Engineer: The target is a bacterial EthD domain-containing protein: MIKVSMLYPNKEGGRFDVDYYLGHHVPLSVSRFGAALKGYSVEQGINAGLSGSRPPYLFASHLLFDSLEAFHAAFEPHAEELMLDMHNYTDIEMLVQISEVKVSG

The starting minibinder is: MVSAEEFFEFFREFARENPDDPHSSAVRQVLESEDYLEAYEEVYEERGDEYDLEEILENAESPEDLEEAFGFLYYVKYKLIFVR

Here is the predicted structure of the unmutated complex.
Amino acid sequence: MIKVSMLYPNKEGGRFDVDYYLGHHVPLSVSRFGAALKGYSVEQGINAGLSGSRPPYLFASHLLFDSLEAFHAAFEPHAEELMLDMHNYTDIEMLVQISEVKVSG
Amino acid sequence: MVSAEEFFEFFREFARENPDDPHSSAVRQVLESEDYLEAYEEVYEERGDEYDLEEILENAESPEDLEEAFGFLYYVKYKLIFVR
Repeated sequence: MIKVSMLYPNKEGGRFDVDYYLGHHVPLSVSRFGAALKGYSVEQGINAGLSGSRPPYLFASHLLFDSLEAFHAAFEPHAEELMLDMHNYTDIEMLVQISEVKVSG
Repeated sequence: MVSAEEFFEFFREFARENPDDPHSSAVRQVLESEDYLEAYEEVYEERGDEYDLEEILENAESPEDLEEAFGFLYYVKYKLIFVR
């Protein structure tokens, strides 16, 4: 099982439209991935682990798929639509990490 | 056939002329990647015949005429972010 992590850096001057992201982009993405999406979470940054510290990421999303091949097959038919939709909520260049899940709970 | 250099020169000019257009932000982000020319070549080989890029770039008179070319650009961006 793999996890696709999308992280939006907390940089000065970056635009992130929370209402559009949560109300439109996330539901759109979930709908397009369909049954291939095995789980997901969306997080708004609180801090860097110390009270009052600035979170490194404003927002993050994590998607679970059975394999890297399953992720590409689910995303590729919708890549243009989903990538295009990003400019409706952010101008922040997201960072992506794809990881193999070793343990989950 | 539209070369990677011709494609990105066209859209570099678009972004320069339309700095506030949301598509211009995507153009600038792709151009910041060190592999954008190679990514274009790979995408063009995989699905270039699904687009009439030469006709689109030659005949475009408005941003609406570029819709399919933007689709191609966004697929290149997908490859840069999630595949390469």

Analyst: Every structure and binding outcome here is a computed prediction, not a measurement.

Engineer: Tell me whether V27F in the binder leaves predicted binding better or worse.

Analyst: Worse. Binder Val27, in helix 2, has no lasting target contact, and with phenylalanine there the binder has no reliable placement. The larger ring may disturb the binder's own packing. The starting design remains the parent, the best design so far.

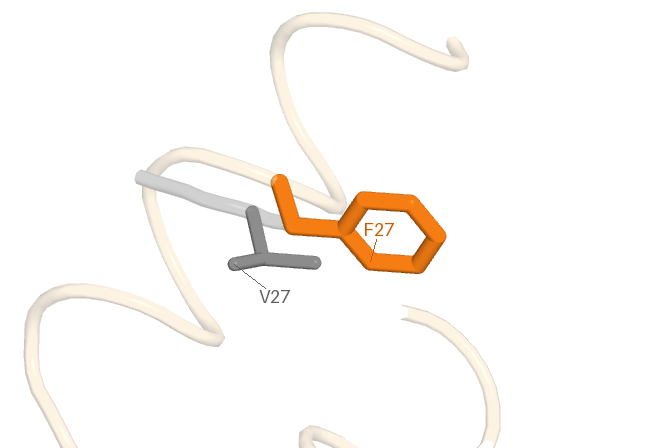
V27F has no target residue near enough to draw; close-ups show old side chains in gray, new ones in orange and target residues in blue. The close-ups each come from a single predicted structure, whose polar contacts are dashed; some don't hold up in repeat predictions, and the text doesn't count them.

Engineer: Label H23Q+V83A as a predicted gain, loss or neutral.

Analyst: Neutral, so the parent stays. Binder His23 grazes target Leu84 and His87, while glutamine grazes only His87. Binder position 83 brushes target His72 as either valine or alanine, so little changes.

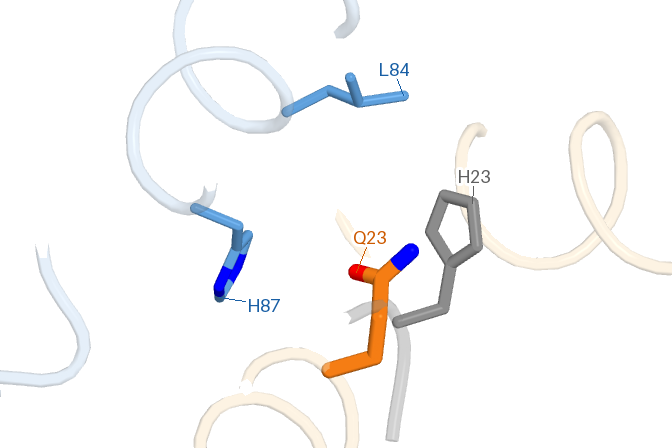
H23Q is shown with target Leu84 and His87.

Engineer: Is the target predicted to be bound less tightly after F72H+Y74E+Y78S+F82S?

Analyst: Yes, far less tightly, with no dependable model of the complex. Four aromatic residues in binder helix 5 are replaced. Among them, Tyr78 lies against target Phe75, Ala79 and Met83, and Phe82 nestles among target Val4, Met6, Phe71, Phe75, Met83, Met94 and Val96. Small polar serines probably cannot cover that hydrophobic surface, though no substitution is isolated.

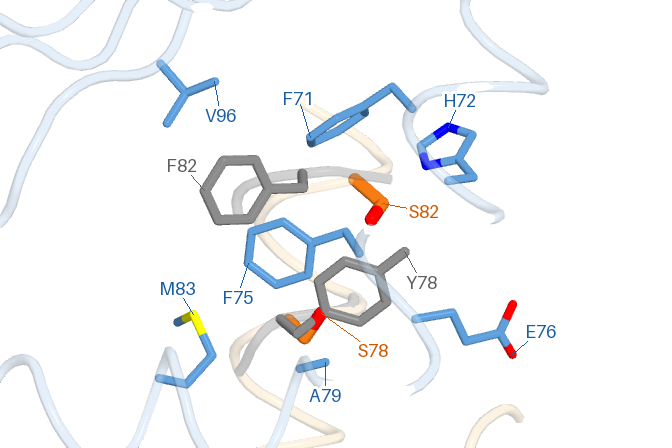
F82S and Y78S are laid onto the parent's pose, near target Phe71, Phe75, Ala79 and Met83.

Engineer: Is A39V+R47Y+Y74E+K77Y expected to increase affinity?

Analyst: No; little change is expected, and the parent stays. Binder position 47 trades a salt bridge with target Glu80 for a hydrogen bond to target Glu76. Binder Glu74 keeps tyrosine's packing against target Met83, Leu84 and His87 and hydrogen-bonds to that histidine, while binder Tyr77 adds target Met86. Binder Tyr75 loses its packing with target Glu80, so gains and losses may cancel.

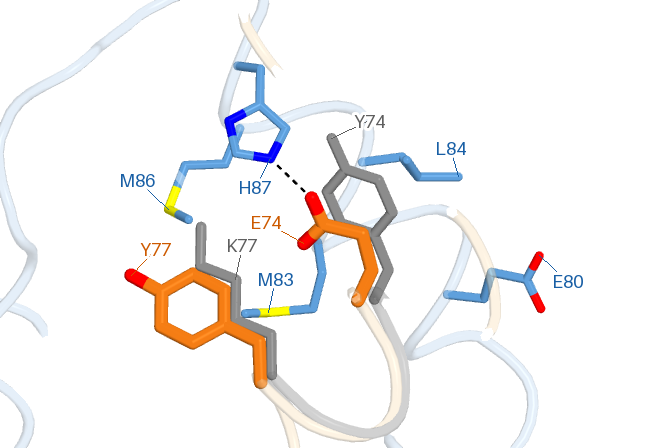
Y74E and K77Y appear with target Met83, Leu84, Met86 and His87.

Engineer: Does R47E+G71N+Y78A+F82Y represent an improvement in modelled binding?

Analyst: No, a large regression, and the binder cannot be placed reliably. Binder Glu47 replaces the salt bridge partner of target Glu80 with a like charge. Binder Ala78 lacks the ring that covers target Phe75, and binder Tyr82 would bring a hydroxyl into the hydrophobic pocket. Any of these could contribute.

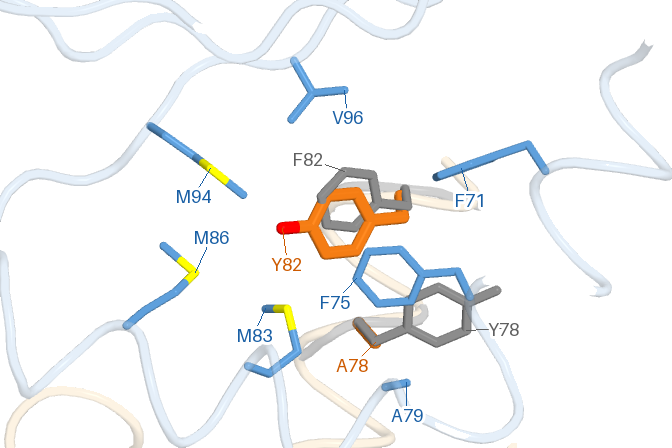
F82Y and Y78A are laid onto the parent's pose, near target Phe71, Phe75, Met83 and Met94.

Engineer: Explain whether K77M+Y78R gains or loses predicted affinity.

Analyst: It loses a great deal, leaving no trustworthy pose. In the parent, binder Lys77 and Tyr78 both rest on target Met83. Charged arginine seems a poor match for the nonpolar patch under the tyrosine, but the methionine's effect cannot be separated out.

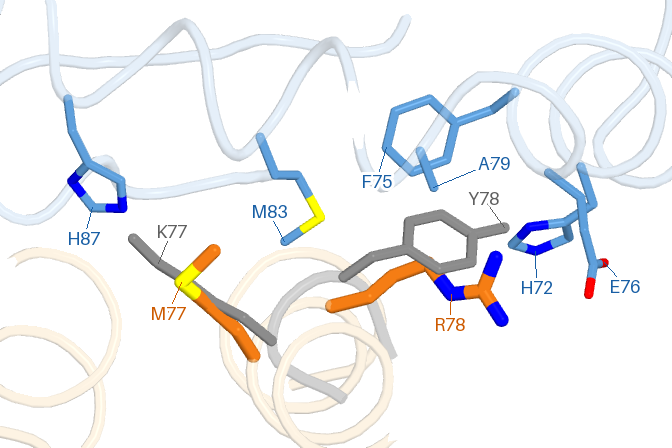
Y78R and K77M are shown with target Phe75, Ala79, Met83 and His87.

Engineer: Tell me whether Y74L+V83G leaves predicted binding better or worse.

Analyst: Better, and this becomes the parent. Binder Leu74 keeps target Met83 and Leu84 but exchanges target His87 for Glu80. In binder helix 2, His23 now settles against target Leu84 and Ser25 against target His87, so the smaller leucine may let that helix approach. Binder Gly83 only brushes target His72, as valine does, though it may share the credit.

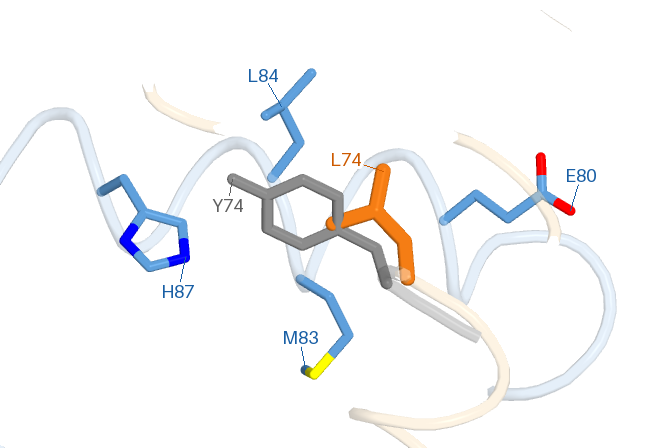
Y74L appears with target Glu80, Met83, Leu84 and His87.

Engineer: Label K77Q as a predicted gain, loss or neutral.

Analyst: Gain, and it is carried forward. Like the parent's lysine, binder Gln77 lies against target Met83 and hydrogen-bonds to target His87. New hydrogen bonds form elsewhere, from binder Ser25 to target His87 and from binder Gln29 to the backbone of target Asp91, although binder Phe82 loses target Met83. A neutral amide may help helix 2 settle around the histidine.

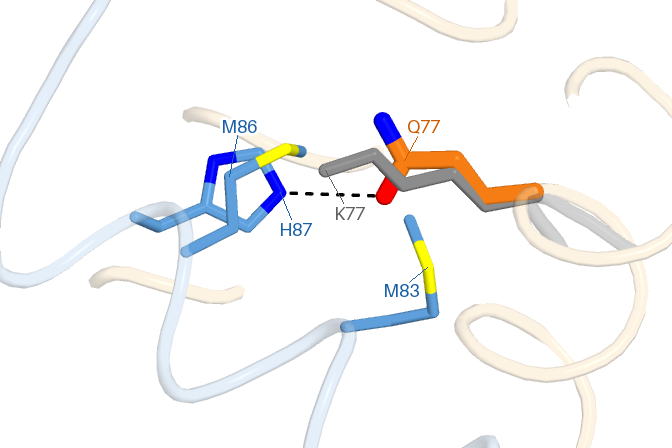
K77Q is shown with target Met83, Met86 and His87.

Engineer: Is the target predicted to be bound less tightly after V30I+E32S+L37E+I81V?

Analyst: No, more tightly, making this the parent. Binder Glu32 sits near the like-charged target Glu93, whereas serine hydrogen-bonds to it, a plausible but unisolated source of the gain. Binder position 81 shifts from target Met94 to Val96, and binder positions 30 and 37 stay off the interface. Binder Phe82 regains target Met83, while binder Arg47 loses its salt bridge.

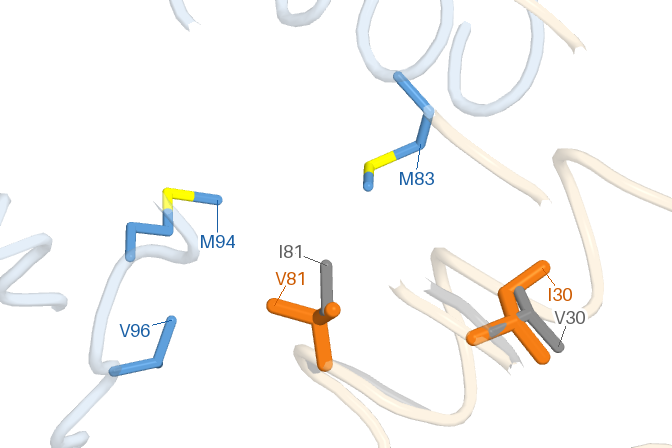
I81V and V30I appear with target Met83, Met94 and Val96.

Engineer: Is Q29M+E46G+Y51R+Y78H expected to increase affinity?

Analyst: No; a decrease is expected. Binder Met29 packs more widely but gives up the backbone hydrogen bond to target Asp91. Binder Arg51 loses tyrosine's bond to target Glu80, and binder His78 keeps the nonpolar patch but loses target His72 and Glu76. Removing binder Glu46 from beside target Glu76 apparently does not compensate.

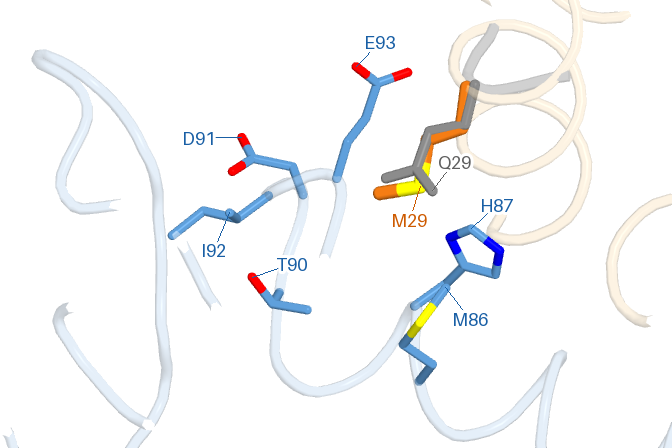
Q29M is shown with target His87, Asp91, Ile92 and Glu93.

Engineer: Does Q77M+Y78Q represent an improvement in modelled binding?

Analyst: No, a large regression. Binder Met77 still touches target Met83 but drops the hydrogen bond to target His87, as does binder Ser25. Binder Gln78 reaches target Phe75, Ala79 and Met83 without tyrosine's broad ring or its bond to target His72. Both losses probably matter.

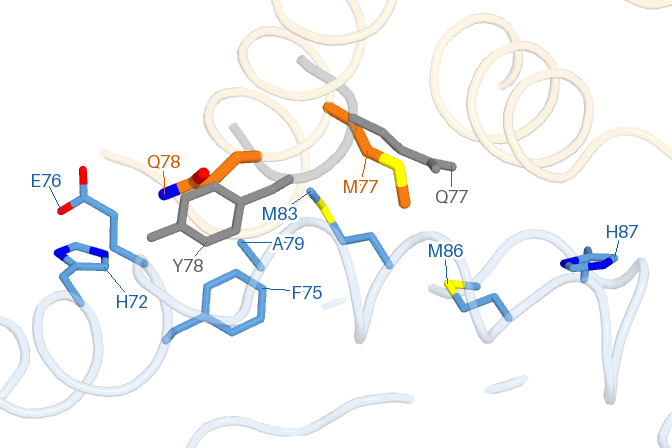
Y78Q and Q77M appear with target His72, Phe75, Met83 and His87.

Engineer: Explain whether H23L+S25T+G71Y+L74H gains or loses predicted affinity.

Analyst: It loses heavily, and no convincing complex emerges. The substitutions alter binder His23 and Leu74, both against target Leu84, and binder Ser25, bonded to target His87. A polar ring at binder position 74 and a bulky tyrosine replacing nearby Gly71 might crowd this region.

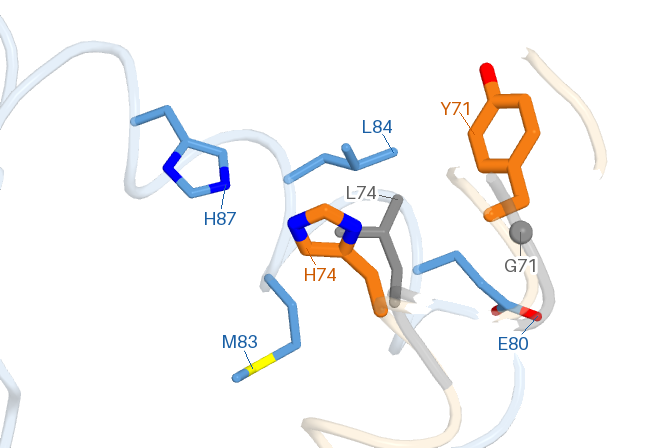
L74H and G71Y are shown with target Glu80, Met83, Leu84 and His87.

Engineer: Tell me whether L74M+Q77N leaves predicted binding better or worse.

Analyst: Neither; it looks about equal, so the parent stays. Binder Met74 covers the same target residues as leucine, and binder Asn77 retains glutamine's contacts with target Met83 and His87. Similar chemistry seems to suffice, even though binder Gln29 and Ser32 lose their hydrogen bonds to the target loop.

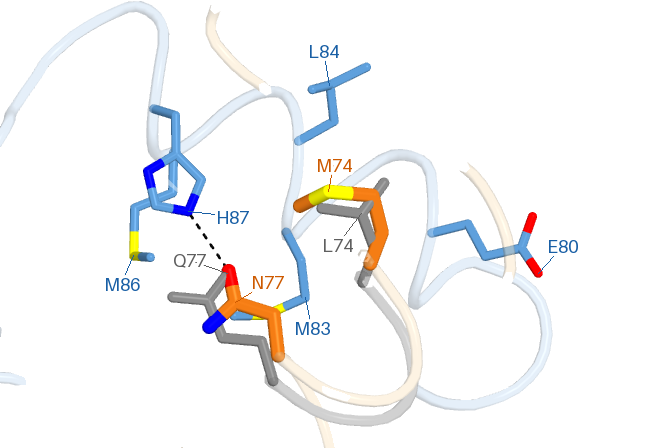
L74M and Q77N appear with target Glu80, Met83, Leu84 and His87.

Engineer: Label A26T+G71R+L74Q+Y75A as a predicted gain, loss or neutral.

Analyst: A large loss, with the binder's placement uncertain. Alanine removes the binder Tyr75 side chain, which hydrogen-bonds to target Glu76 and covers target Ala79. Binder Leu74 turns polar, and binder Ala26 grows beside target His87. Lost packing and crowding are both plausible causes.

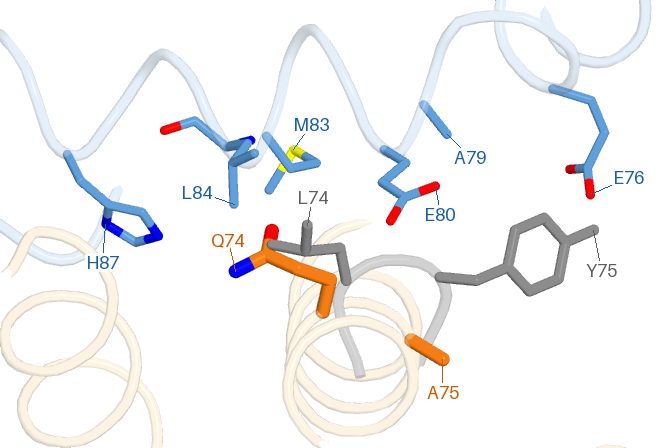
L74Q and Y75A are shown with target Glu76, Ala79, Met83 and Leu84.

Engineer: Is the target predicted to be bound less tightly after P22S+F82Y?

Analyst: Yes, far less tightly, without a credible pose. Binder Pro22 rests on target Leu84, and binder Phe82 fills the hydrophobic pocket. Burying a hydroxyl there is probably costly, which fits the earlier variant containing F82Y, but losing the proline could also hurt.

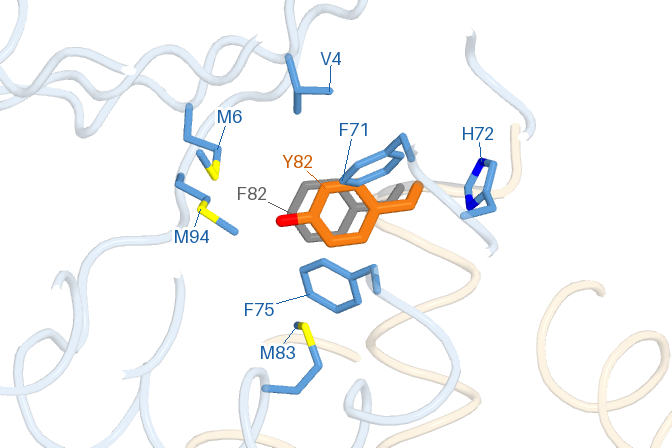
F82Y is laid onto the parent's pose, among target Val4, Met6, Phe71, Phe75 and Met94.

Engineer: Is L74F expected to increase affinity?

Analyst: No; a large decrease is expected, and the complex cannot be modelled with confidence. Binder Leu74 fits against target Glu80, Met83 and Leu84, where a rigid ring may crowd this parent's interface. The starting design accommodates tyrosine there, so the penalty probably depends on the surroundings.

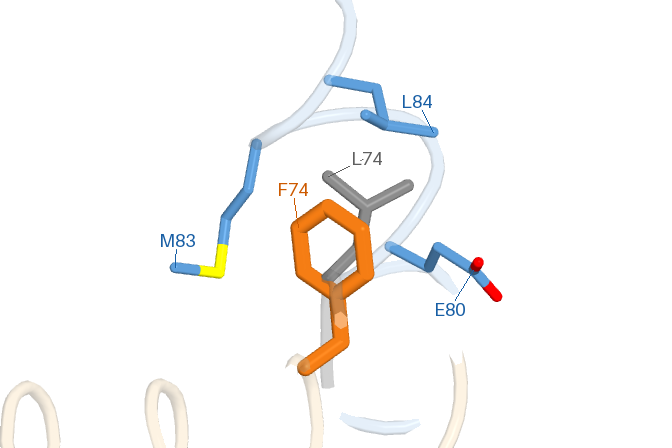
L74F appears with target Glu80, Met83 and Leu84.

Engineer: Does A26I represent an improvement in modelled binding?

Analyst: No, a large regression. Binder position 26 still touches target His87, but binder Ser25 loses both its packing and its hydrogen bond there, and binder Pro22 leaves target Leu84. The branched side chain likely props helix 2 away from the target.

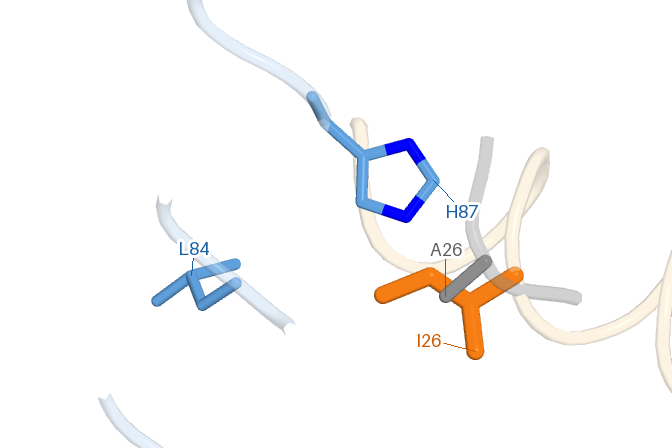
A26I is shown with target Leu84 and His87.

Engineer: Explain whether S33R gains or loses predicted affinity.

Analyst: It gains, and becomes the parent. Binder Ser33, in a loop, has no stable target contact, while arginine just reaches target Glu93. Attraction between opposite charges may help, though such a faint contact does not fully explain the result.

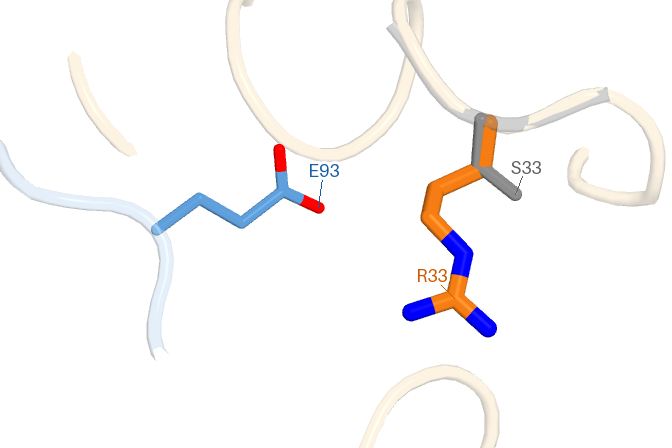
S33R appears with target Glu93.

Engineer: Tell me whether E46R+F72Y+Y75E+R84A leaves predicted binding better or worse.

Analyst: Much worse. Binder Glu75 loses tyrosine's contacts with target Glu76 and Ala79, and may be repelled by that acidic stretch. The other substituted positions touch the target lightly at most. Binder Ser25 and Ala26 also stop packing against target His87, and binder Leu74 loses target Met83, suggesting a wider shift.

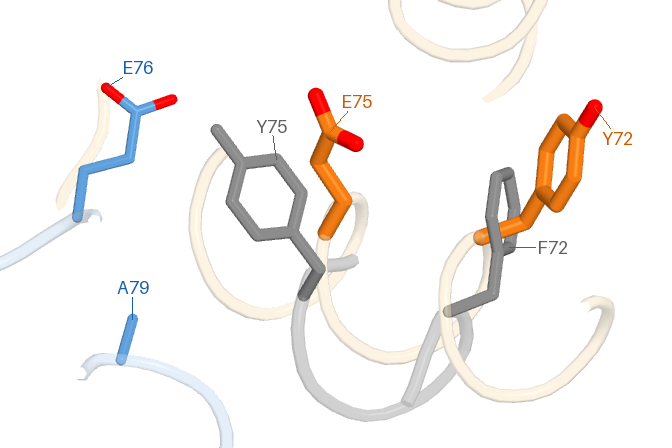
Y75E and F72Y are shown with target Glu76 and Ala79.

Engineer: Which design comes out best overall?

Analyst: The one carrying V30I+E32S+S33R+L37E+Y74L+K77Q+I81V+V83G. It is predicted to bind far better than the start, with a confidently modelled interface.

Its sequence is: MVSAEEFFEFFREFARENPDDPHSSAVRQILSREDYEEAYEEVYEERGDEYDLEEILENAESPEDLEEAFGFLLYVQYKLVFGR

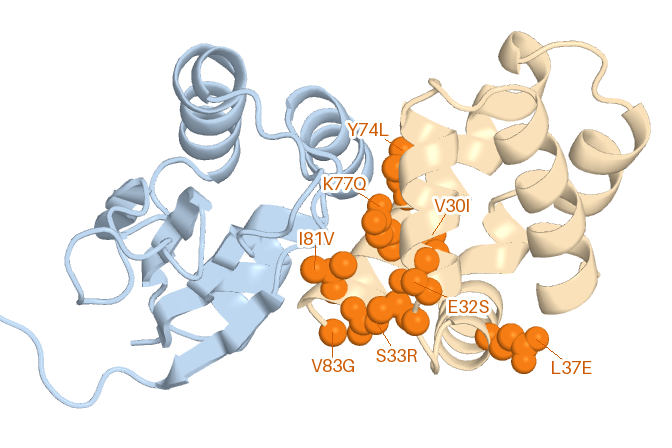
The final complex shows the target in pale blue and the binder in pale orange, with side chains that differ from the start as orange spheres.

Engineer: What does this target want from a binder?

Analyst: The predictions favor a hydrophobic face on binder helix 5. Its Phe82 fills the pocket between the target's strands and helical residues, its Tyr78 covers target Phe75, Ala79 and Met83, and its Tyr75 bonds to target Glu76. Every variant replacing one of these fares worse, though always alongside other substitutions. Binder position 74 suits leucine, with methionine apparently tolerated, and position 77 suits a neutral amide that can bond to target His87.

On binder helix 2, they favor small Ser25 and Ala26 against target His87, with binder Pro22 and His23 against target Leu84. The target loop bearing Asp91 and Glu93 seems to prefer hydrogen-bond donors or positive charge, supplied by binder Gln29, Ser32 and Arg33.

In the binder, the predictions argue against bulk at positions 26 and 27, and against phenylalanine at 74. Less certainly, they disfavor polar groups at 82, giving up tyrosine at 75 or 78, and acidic side chains facing the target's glutamates.